The target is a Retrotrans_gag domain-containing protein from Anopheles, and the sequence used here may be just one domain of it. Its binding site is mostly helical, with nonpolar patches set among charged and polar side chains.

Target sequence: MGPELNNAFKFLVTPKQPEEIPYEDLRKTLENHFDRKKNKFVESVKFRNIVQQKGETIAQFVLRLKQGAAYCEYETFLDRMLIEQMLHGMEARDICDEIIAKNPSTFKEAFDIALALEATRNT

Starting minibinder, 70 residues: MSEEELIEKIFSLMRKALDLIERGESRESVLRIFMEAFEILRQNPDSRRLNRVARDVMEDVYTVYLRANQ

The predicted pose of the binder on its target:
């Protein structure tokens, strides 16, 4: 088998050269190729920076929180971490204060309170 | 697809469902997105993190759907 067929075979099992790939595709390709393990503390640092964006609903914000928490390994502390980050990052401070006053014991309870109060404000 | 990519796809579907709900789009269009998400879970029954995270976030979005549609 000639050198060019050997090179073609190597090309089939080796992806495109990194410099030919847009940055975001390159990042994803490298992550998949090297099988990088998520670091729970790195993910936790990112999670603690997630705050509600302008124009983002509570439900949209919570999706970002739960996606961000997926690799944090909070285990039994997950509900507490979600409640605290939602309260810290949410835009509506009056809703935040009402949730604190109700002292929810689960994230689902806190989320349901937030949704109800947001709906009242937007009616 | 990797577990991470499947989780990203679930959240992408749930963001799309939220957008439809918030714009008042048809109930059918929202429920079709849930069906697509359930198909991903059906095809990956052994991926524990995917199934746990996906079912949890799908419940949240379904709560929003029910509130919007009485």
């Amino acid at each position: 088998m000639g050198p060019e067929l050997n090179n073609a075979f190597k090309f089939l099992v080796t992806p495109k050269q990194p410099e030919e790939i847009p940055y975001e595709d390159l990042r994803k390709t490298l992550e998949n190729h090297f099988d990088r393990k998520k670091n729970k503390f790195v993910e936790s640092v990112k999670f603690r920076n997630i705050v509600q964006q302008k124009g983002e609903t509570i439900a949209q914000f919570v999706l970002r929180l739960k996606q961000g928490a997926a690799y944090c390994e909070y285990e039994t502390f997950l509900d507490r971490m979600l409640i605290e980050q939602m309260l810290h990052g949410m835009e509506a401070r009056d809703i935040c204060d009402e949730i604190i006053a109700k002292n929810p014991s689960t994230f689902k309870e806190a989320f349901d309170i937030a949704l109800a109060l947001e709906a009242t404000r937007n009616t | 697809m990797s577990e991470e990519e499947l989780i990203e796809k679930i959240f992408s579907l749930m963001r799309k469902a939220l957008d439809l709900i918030e714009r008042g789009e048809s109930r059918e269009s929202v429920l079709r997105i849930f069906m697509e998400a359930f198909e991903i879970l059906r095809q990956n029954p052994d991926s524990r993190r995917l199934n746990r995270v996906a079912r949890d976030v799908m419940e949240d979005v379904y709560t929003v759907y029910l509130r919007a549609n009485q």

The binder meets the site with its first and third helices. On helix 1, Phe11 rests against target Leu63, Lys66 and Gln67, while Leu18 covers target Ala59, Gln60 and Leu63. On helix 3, Asp56 and Asp60 form salt bridges with target Lys66, and Val64 and Arg67 lean on target Leu115.

All structures and all shifts in binding described here are computed, and none has been checked by experiment. Each round applies one or more swaps to the running best and compares the result with it.

The first round, Phe11Gly+Leu18Trp, ranks far lower than the start. The variant cannot be placed reliably, so only the old contacts can guide us. Glycine removes the ring that covers target Leu63, Lys66 and Gln67, and tryptophan adds bulk beside target Ala59 and Gln60. Either a cavity or crowding could be responsible.

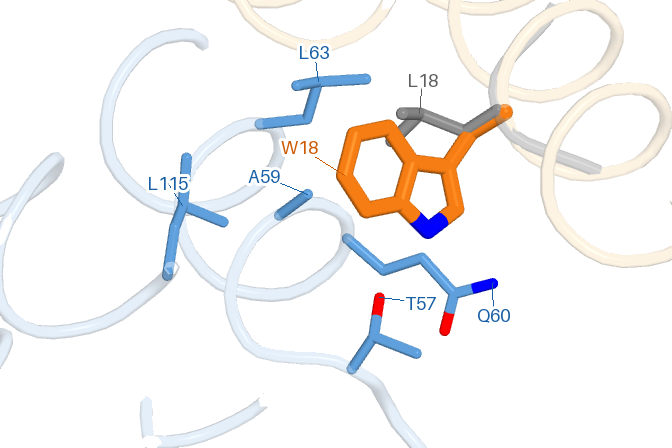
Leu18Trp laid onto the earlier pose near target Ala59, Gln60 and Leu63, with the old side chain gray, the new one orange and target residues blue. Only one of the repeated predictions is pictured each time, with dashes for its possible hydrogen bonds; the discussion ignores those that don't recur across predictions.

Next is Asp60Glu, whose predicted effect is strongly negative. The binder's aspartate pairs with target Lys66 and touches target Phe111. Glutamate keeps the charge and adds one methylene, yet yields no dependable pose. This suggests that the length of the side chain matters here as well as its charge.

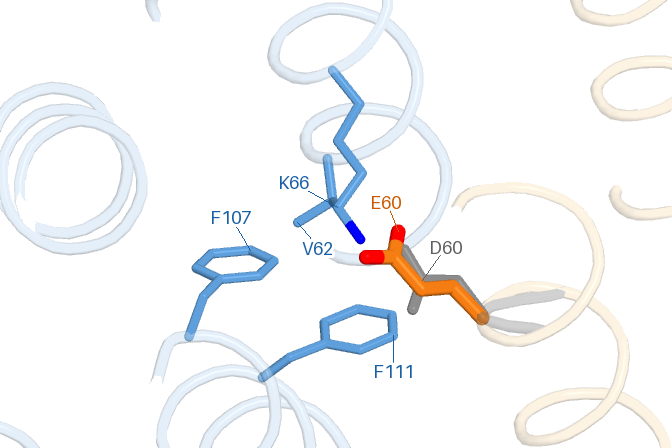
Asp60Glu laid onto the earlier pose, with target Val62, Lys66 and Phe111.

Leu18Glu+Arg67Glu comes out behind in the prediction, and its placement is uncertain. Both swaps put an acid where the binder touches nonpolar surface, at target Ala59 and Leu63 in one case and Leu115 in the other. Stripping water from a charge without offering it a partner is generally costly.

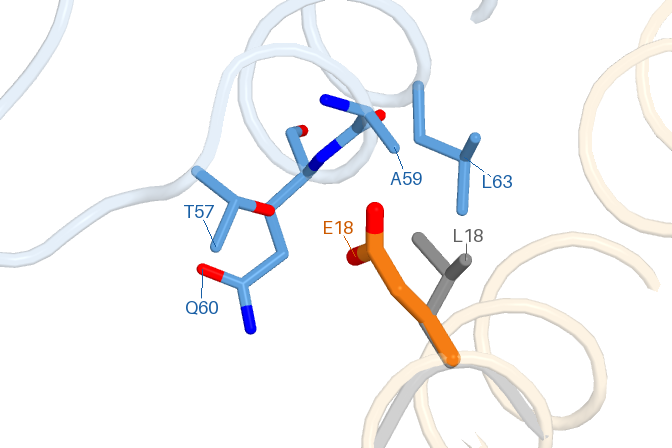
Leu18Glu laid onto the earlier pose beside target Ala59, Gln60 and Leu63.

Asp60Leu+Arg67Asp is computed to be very unfavorable. Leucine cannot keep the salt bridge to target Lys66, and aspartate has much less chain than arginine to lay against target Leu115. No trustworthy complex emerges, and the two effects cannot be separated.

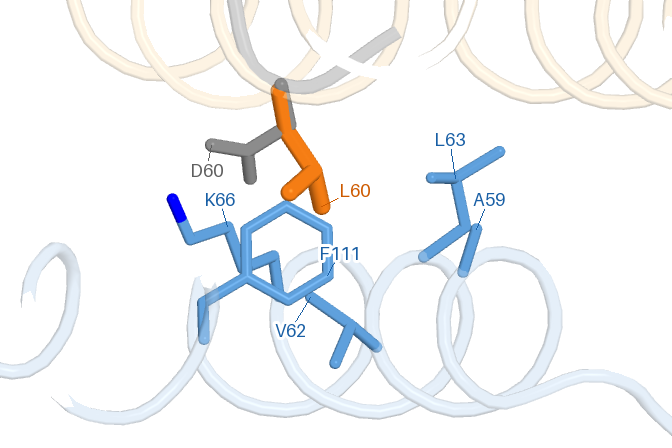
Asp60Leu laid onto the earlier pose among target Leu63, Lys66 and Phe111.

Arg67Glu on its own ranks much lower, again without a settled pose. The swap shortens the side chain that meets target Leu115 and reverses its charge, which may be unwelcome near target Asp112. The contacts do not explain why it fares worse alone than alongside Leu18Glu.

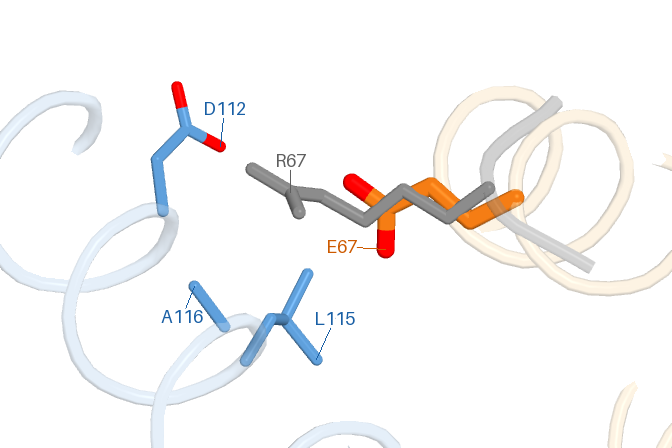
Arg67Glu with target Asp112, Leu115 and Ala116.

Glu4Arg+Ser47Asp comes out far ahead in the prediction. The binder's Glu4 pairs with target Lys38, whereas Arg4 forms a salt bridge with target Glu43, lies against target Tyr71 and makes a backbone hydrogen bond with that tyrosine. Arginine suits such a spot, since it offers both a charge and a long surface for packing. Binder position 47, in a loop, has no lasting target contact before or after. The contacts point to Arg4, though neither swap is tested alone, and both enter the running best.

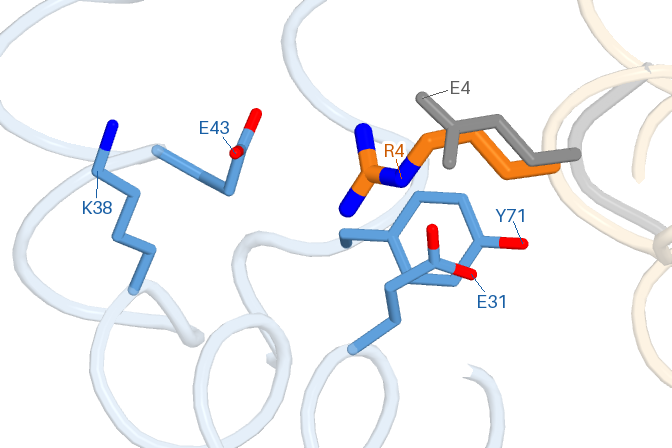
Glu4Arg among target Lys38, Glu43 and Tyr71.

For Phe11Tyr+Arg67Lys, the predicted effect is large and negative. Both swaps look conservative, but one adds a hydroxyl to the ring over target Leu63, and the other replaces the flat guanidinium near target Leu115 with a smaller amine. The pose is too uncertain to show which matters.

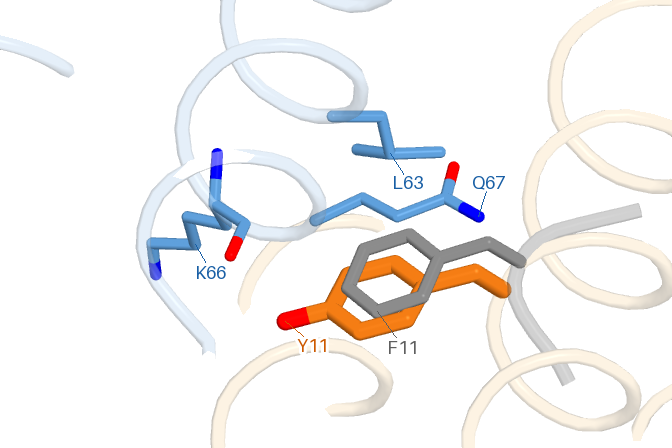
Phe11Tyr beside target Leu63, Lys66 and Gln67.

Met14Ile+Asp60Val ranks far below the running best, with no reliable docking. The binder's Met14 only grazes target Leu63, while Asp60 holds a salt bridge to target Lys66 that valine cannot make. Both new residues also branch at the beta carbon, which helices tolerate less well. Either feature may contribute.

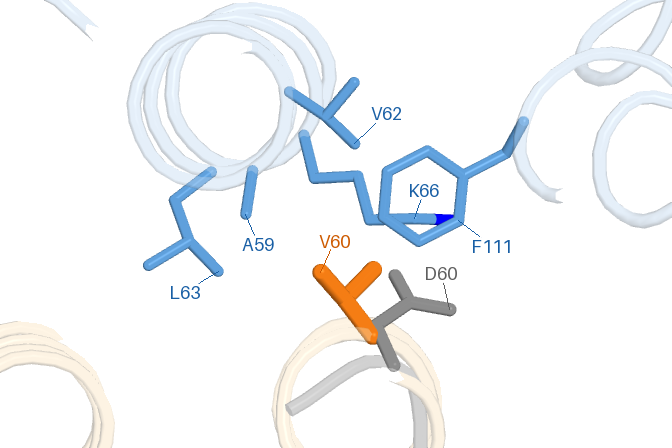
Asp60Val with target Leu63, Lys66 and Phe111.

Arg15Gly+Val57Ala is computed to be highly favorable. The binder gives up Arg15's hydrogen bond to target Gln67, and the backbone of Gly15 bonds to target Gln60. Ala57 only brushes target Leu63, where valine made fuller contact. Elsewhere, binder Met14 settles onto that leucine as Val61 leaves it, and binder Thr63 gains a hydrogen bond to target Lys108. Smaller side chains may let the helices seat more comfortably, though the credit belongs to the pair. Both swaps are carried forward.

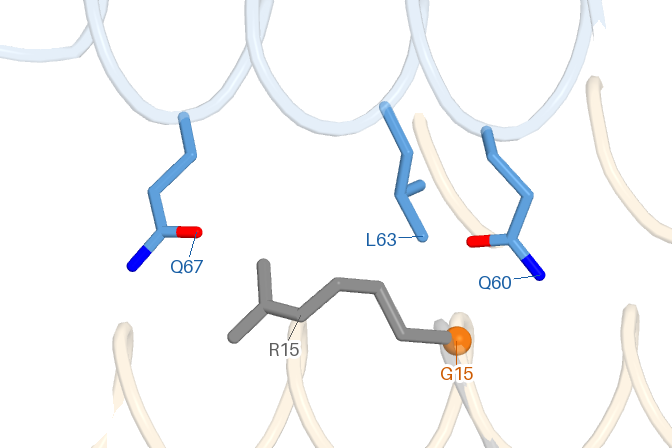
Arg15Gly near target Gln60, Leu63 and Gln67.

With Arg4Glu+Phe11Tyr, the design falls well behind in the prediction. Glu4 still touches target Lys38 but loses the arginine's links to target Glu43 and Tyr71. Tyr11 keeps the ring's contacts and adds a hydrogen bond to the backbone of target Lys66. The pose shifts, however, and binder Val53 leaves target Ala70. The result fits a useful role for Arg4, but the tyrosine may share the cost.

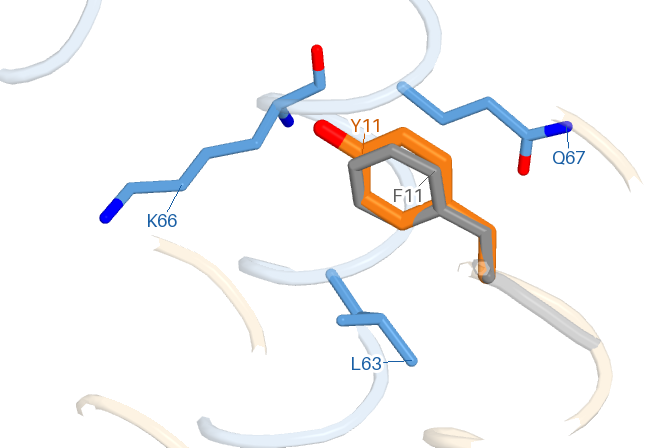
Phe11Tyr with target Leu63, Lys66 and Gln67, the old binder laid onto the new pose.

Arg52Ile leaves the ranking about level. Neither side chain at this helix 3 position keeps in touch with the target, which probably explains why so large a chemical change matters so little. The running best retains its arginine.

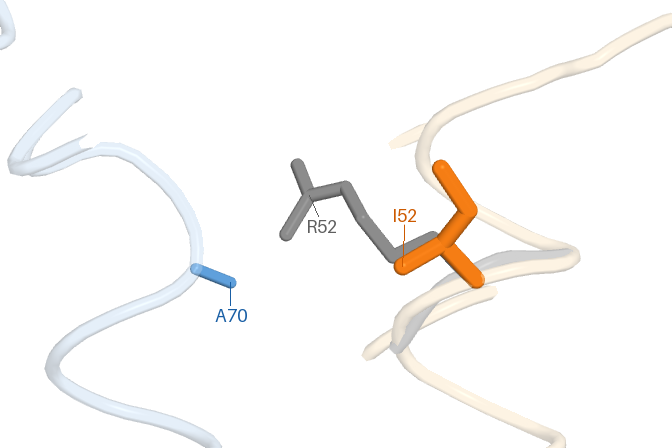
Arg52Ile with target Ala70.

Arg67Val has a strongly negative predicted effect. The binder's arginine lies along target Leu115, but valine makes no sustained contact with the target, and binder Asp60 also loses its packing against target Lys66. A nonpolar side chain seems to be of little use here if it cannot reach.

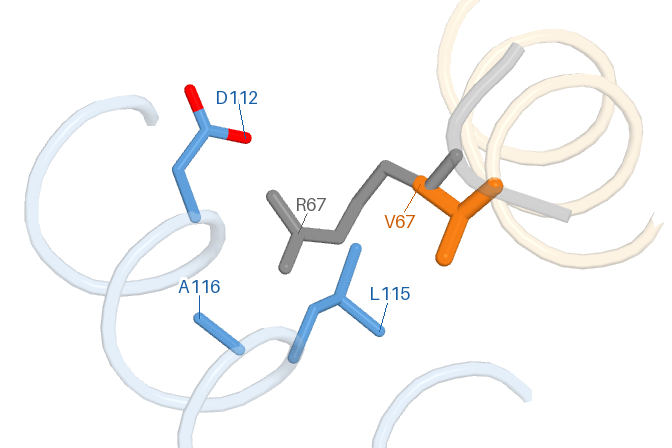
Arg67Val near target Asp112, Leu115 and Ala116.

Arg67Gln ranks lower. Glutamine just skims target Leu115, and the packing between binder Asp60 and target Lys66 is lost again. It costs less than the short valine or the acidic glutamate did in their rounds, which suggests that both reach and charge count at this position.

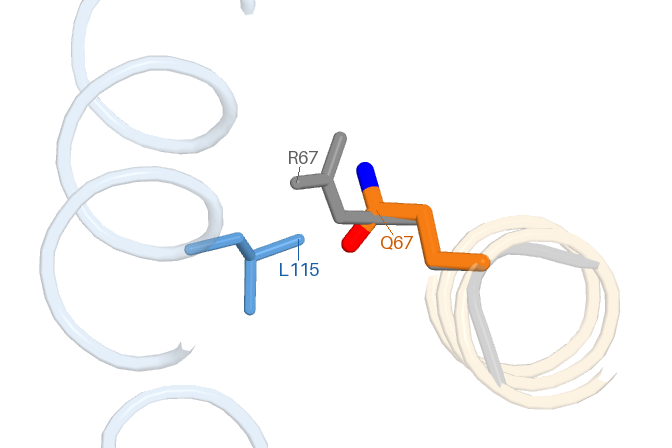
Arg67Gln beside target Leu115, the old binder laid onto the new pose.

Phe11Tyr+Asp56Ala is computed to be unfavorable by a wide margin. Tyr11 preserves the ring's packing and hydrogen-bonds to the backbone of target Lys66 and Gln67. Ala56 loses the salt bridge to target Lys66 and most of its contact with it. Extra hydrogen bonds do not guarantee a better design, although the tyrosine's own effect remains unresolved.

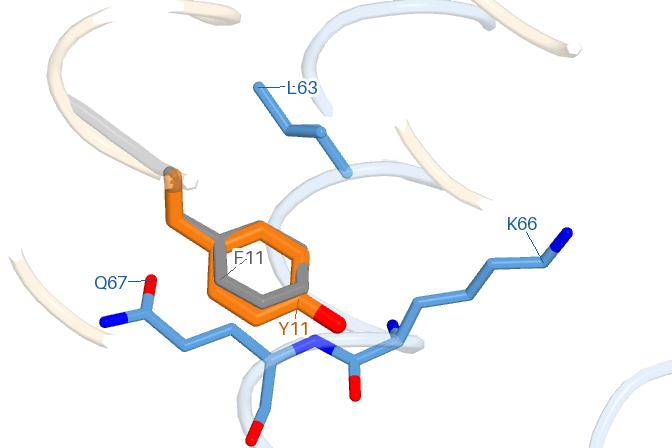
Phe11Tyr against target Leu63, Lys66 and Gln67.

Phe11Leu+Asp19Leu comes out a long way behind in the prediction. Leu11 retains target Gln67 but no longer covers target Leu63 or Lys66. Binder position 19 has only marginal contact with target Gln60, before and after. Further off, binder Glu22 loses its hydrogen bond and packing with target Thr57, and binder Asp60 stops pressing against target Lys66.

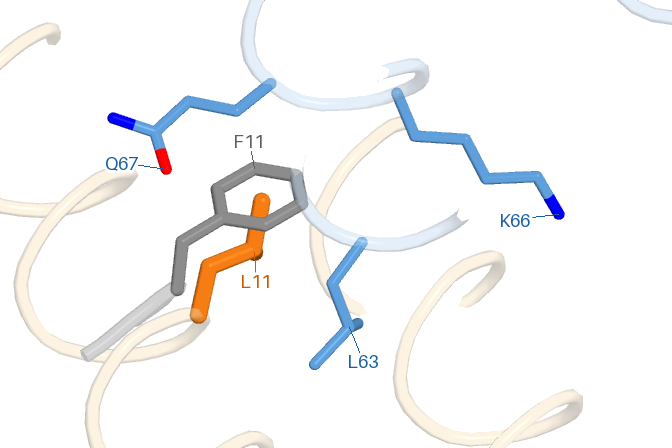
Phe11Leu with target Leu63, Lys66 and Gln67.

Phe11Leu alone ranks lower than the running best. The same contacts disappear as in the previous round, so this swap is enough to cause those losses. Leucine is hydrophobic but apparently lacks the breadth of the ring. The drop is smaller than for the pair, implying that Asp19Leu adds a cost that its contacts do not explain.

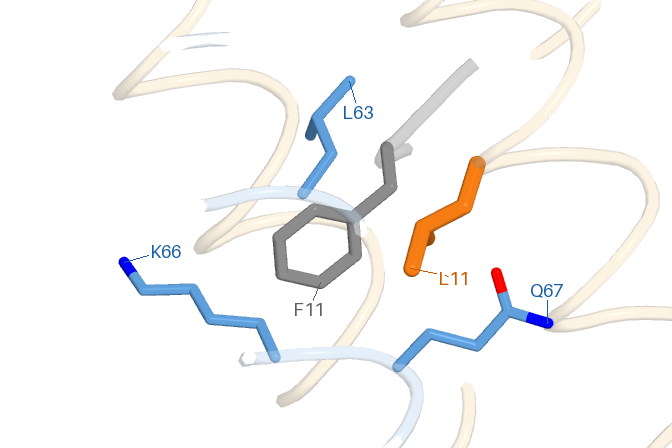
Phe11Leu as a single swap, near target Leu63, Lys66 and Gln67.

The predicted effect of Glu3Trp is negative. The binder exchanges a hydrogen bond to target Tyr71 for ring packing against target Ala70 and Tyr71. The pose moves, so that binder Glu22 gains a hydrogen bond and packing with target Gln60, while binder Arg49 comes off target Tyr71. The bulky ring may disturb more than it adds.

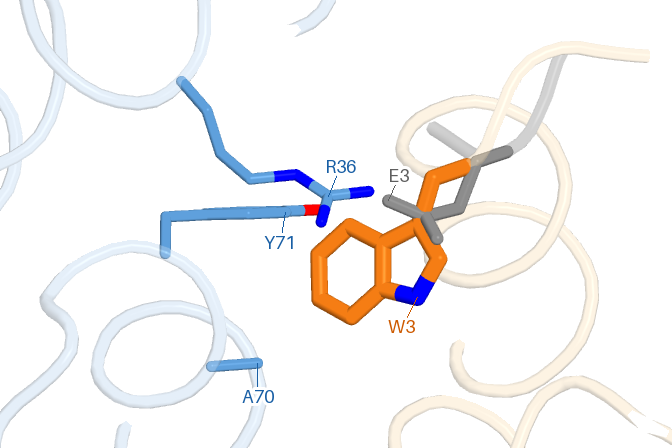
Glu3Trp beside target Arg36, Ala70 and Tyr71.

Leu20Arg comes out ahead in the prediction and joins the running best. Neither residue at this helix 1 position has a persistent contact with the target, so the interface offers no direct explanation. An effect on the binder's own surface or overall charge is possible.

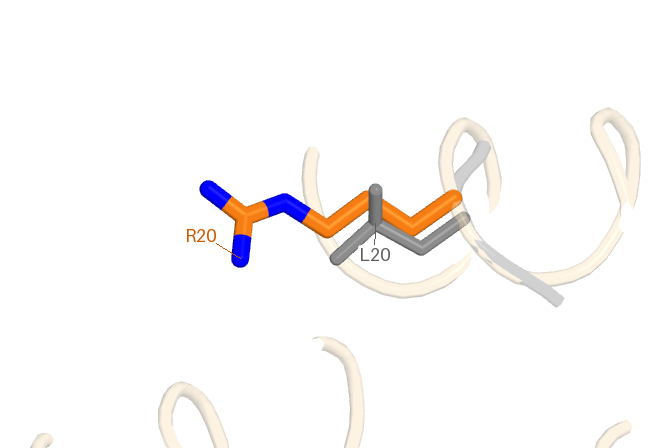
Leu20Arg, with no target residue close enough to be drawn.

The best design overall therefore carries Glu4Arg+Arg15Gly+Leu20Arg+Ser47Asp+Val57Ala. It ranks far higher than the start, and its interface is predicted with confidence.

Final sequence: MSERELIEKIFSLMGKALDRIERGESRESVLRIFMEAFEILRQNPDDRRLNRVARDAMEDVYTVYLRANQ

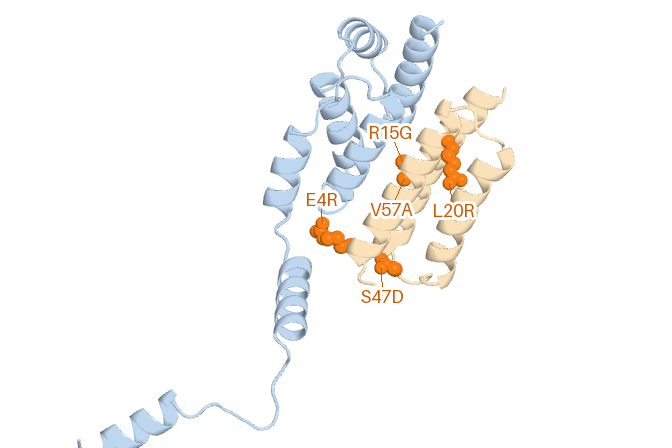
The whole final complex, with the target pale blue, the binder pale orange and side chains that differ from the start as orange spheres.

The predictions favor a binder that covers target Leu63 with nonpolar side chains and pairs with the charges around it. Binder position 11 does best with phenylalanine, supported by Met14 and by Leu18 against target Ala59 and Gln60. Target Lys66 is met by aspartates at binder positions 56 and 60, with even glutamate disfavored at 60. At one end of the site, the favored design sets Arg4 against target Glu43 and Tyr71 and keeps Glu3 hydrogen-bonded to that tyrosine. At the other, Arg67 supplies a long, positively charged side chain that reaches target Leu115.

Small residues at binder positions 15 and 57 are favored as a pair. Away from the interface, arginine is preferred over leucine at 20, and Asp47 is supported only together with Arg4. The predictions argue against a smaller side chain at 11, a bulky ring at 3, replacing Asp60, and short or acidic residues at 67. Tyrosine at 11 and replacements for Leu18 or Asp56 also appear only in lower-ranking designs, but always alongside another swap, so the case against them is less certain.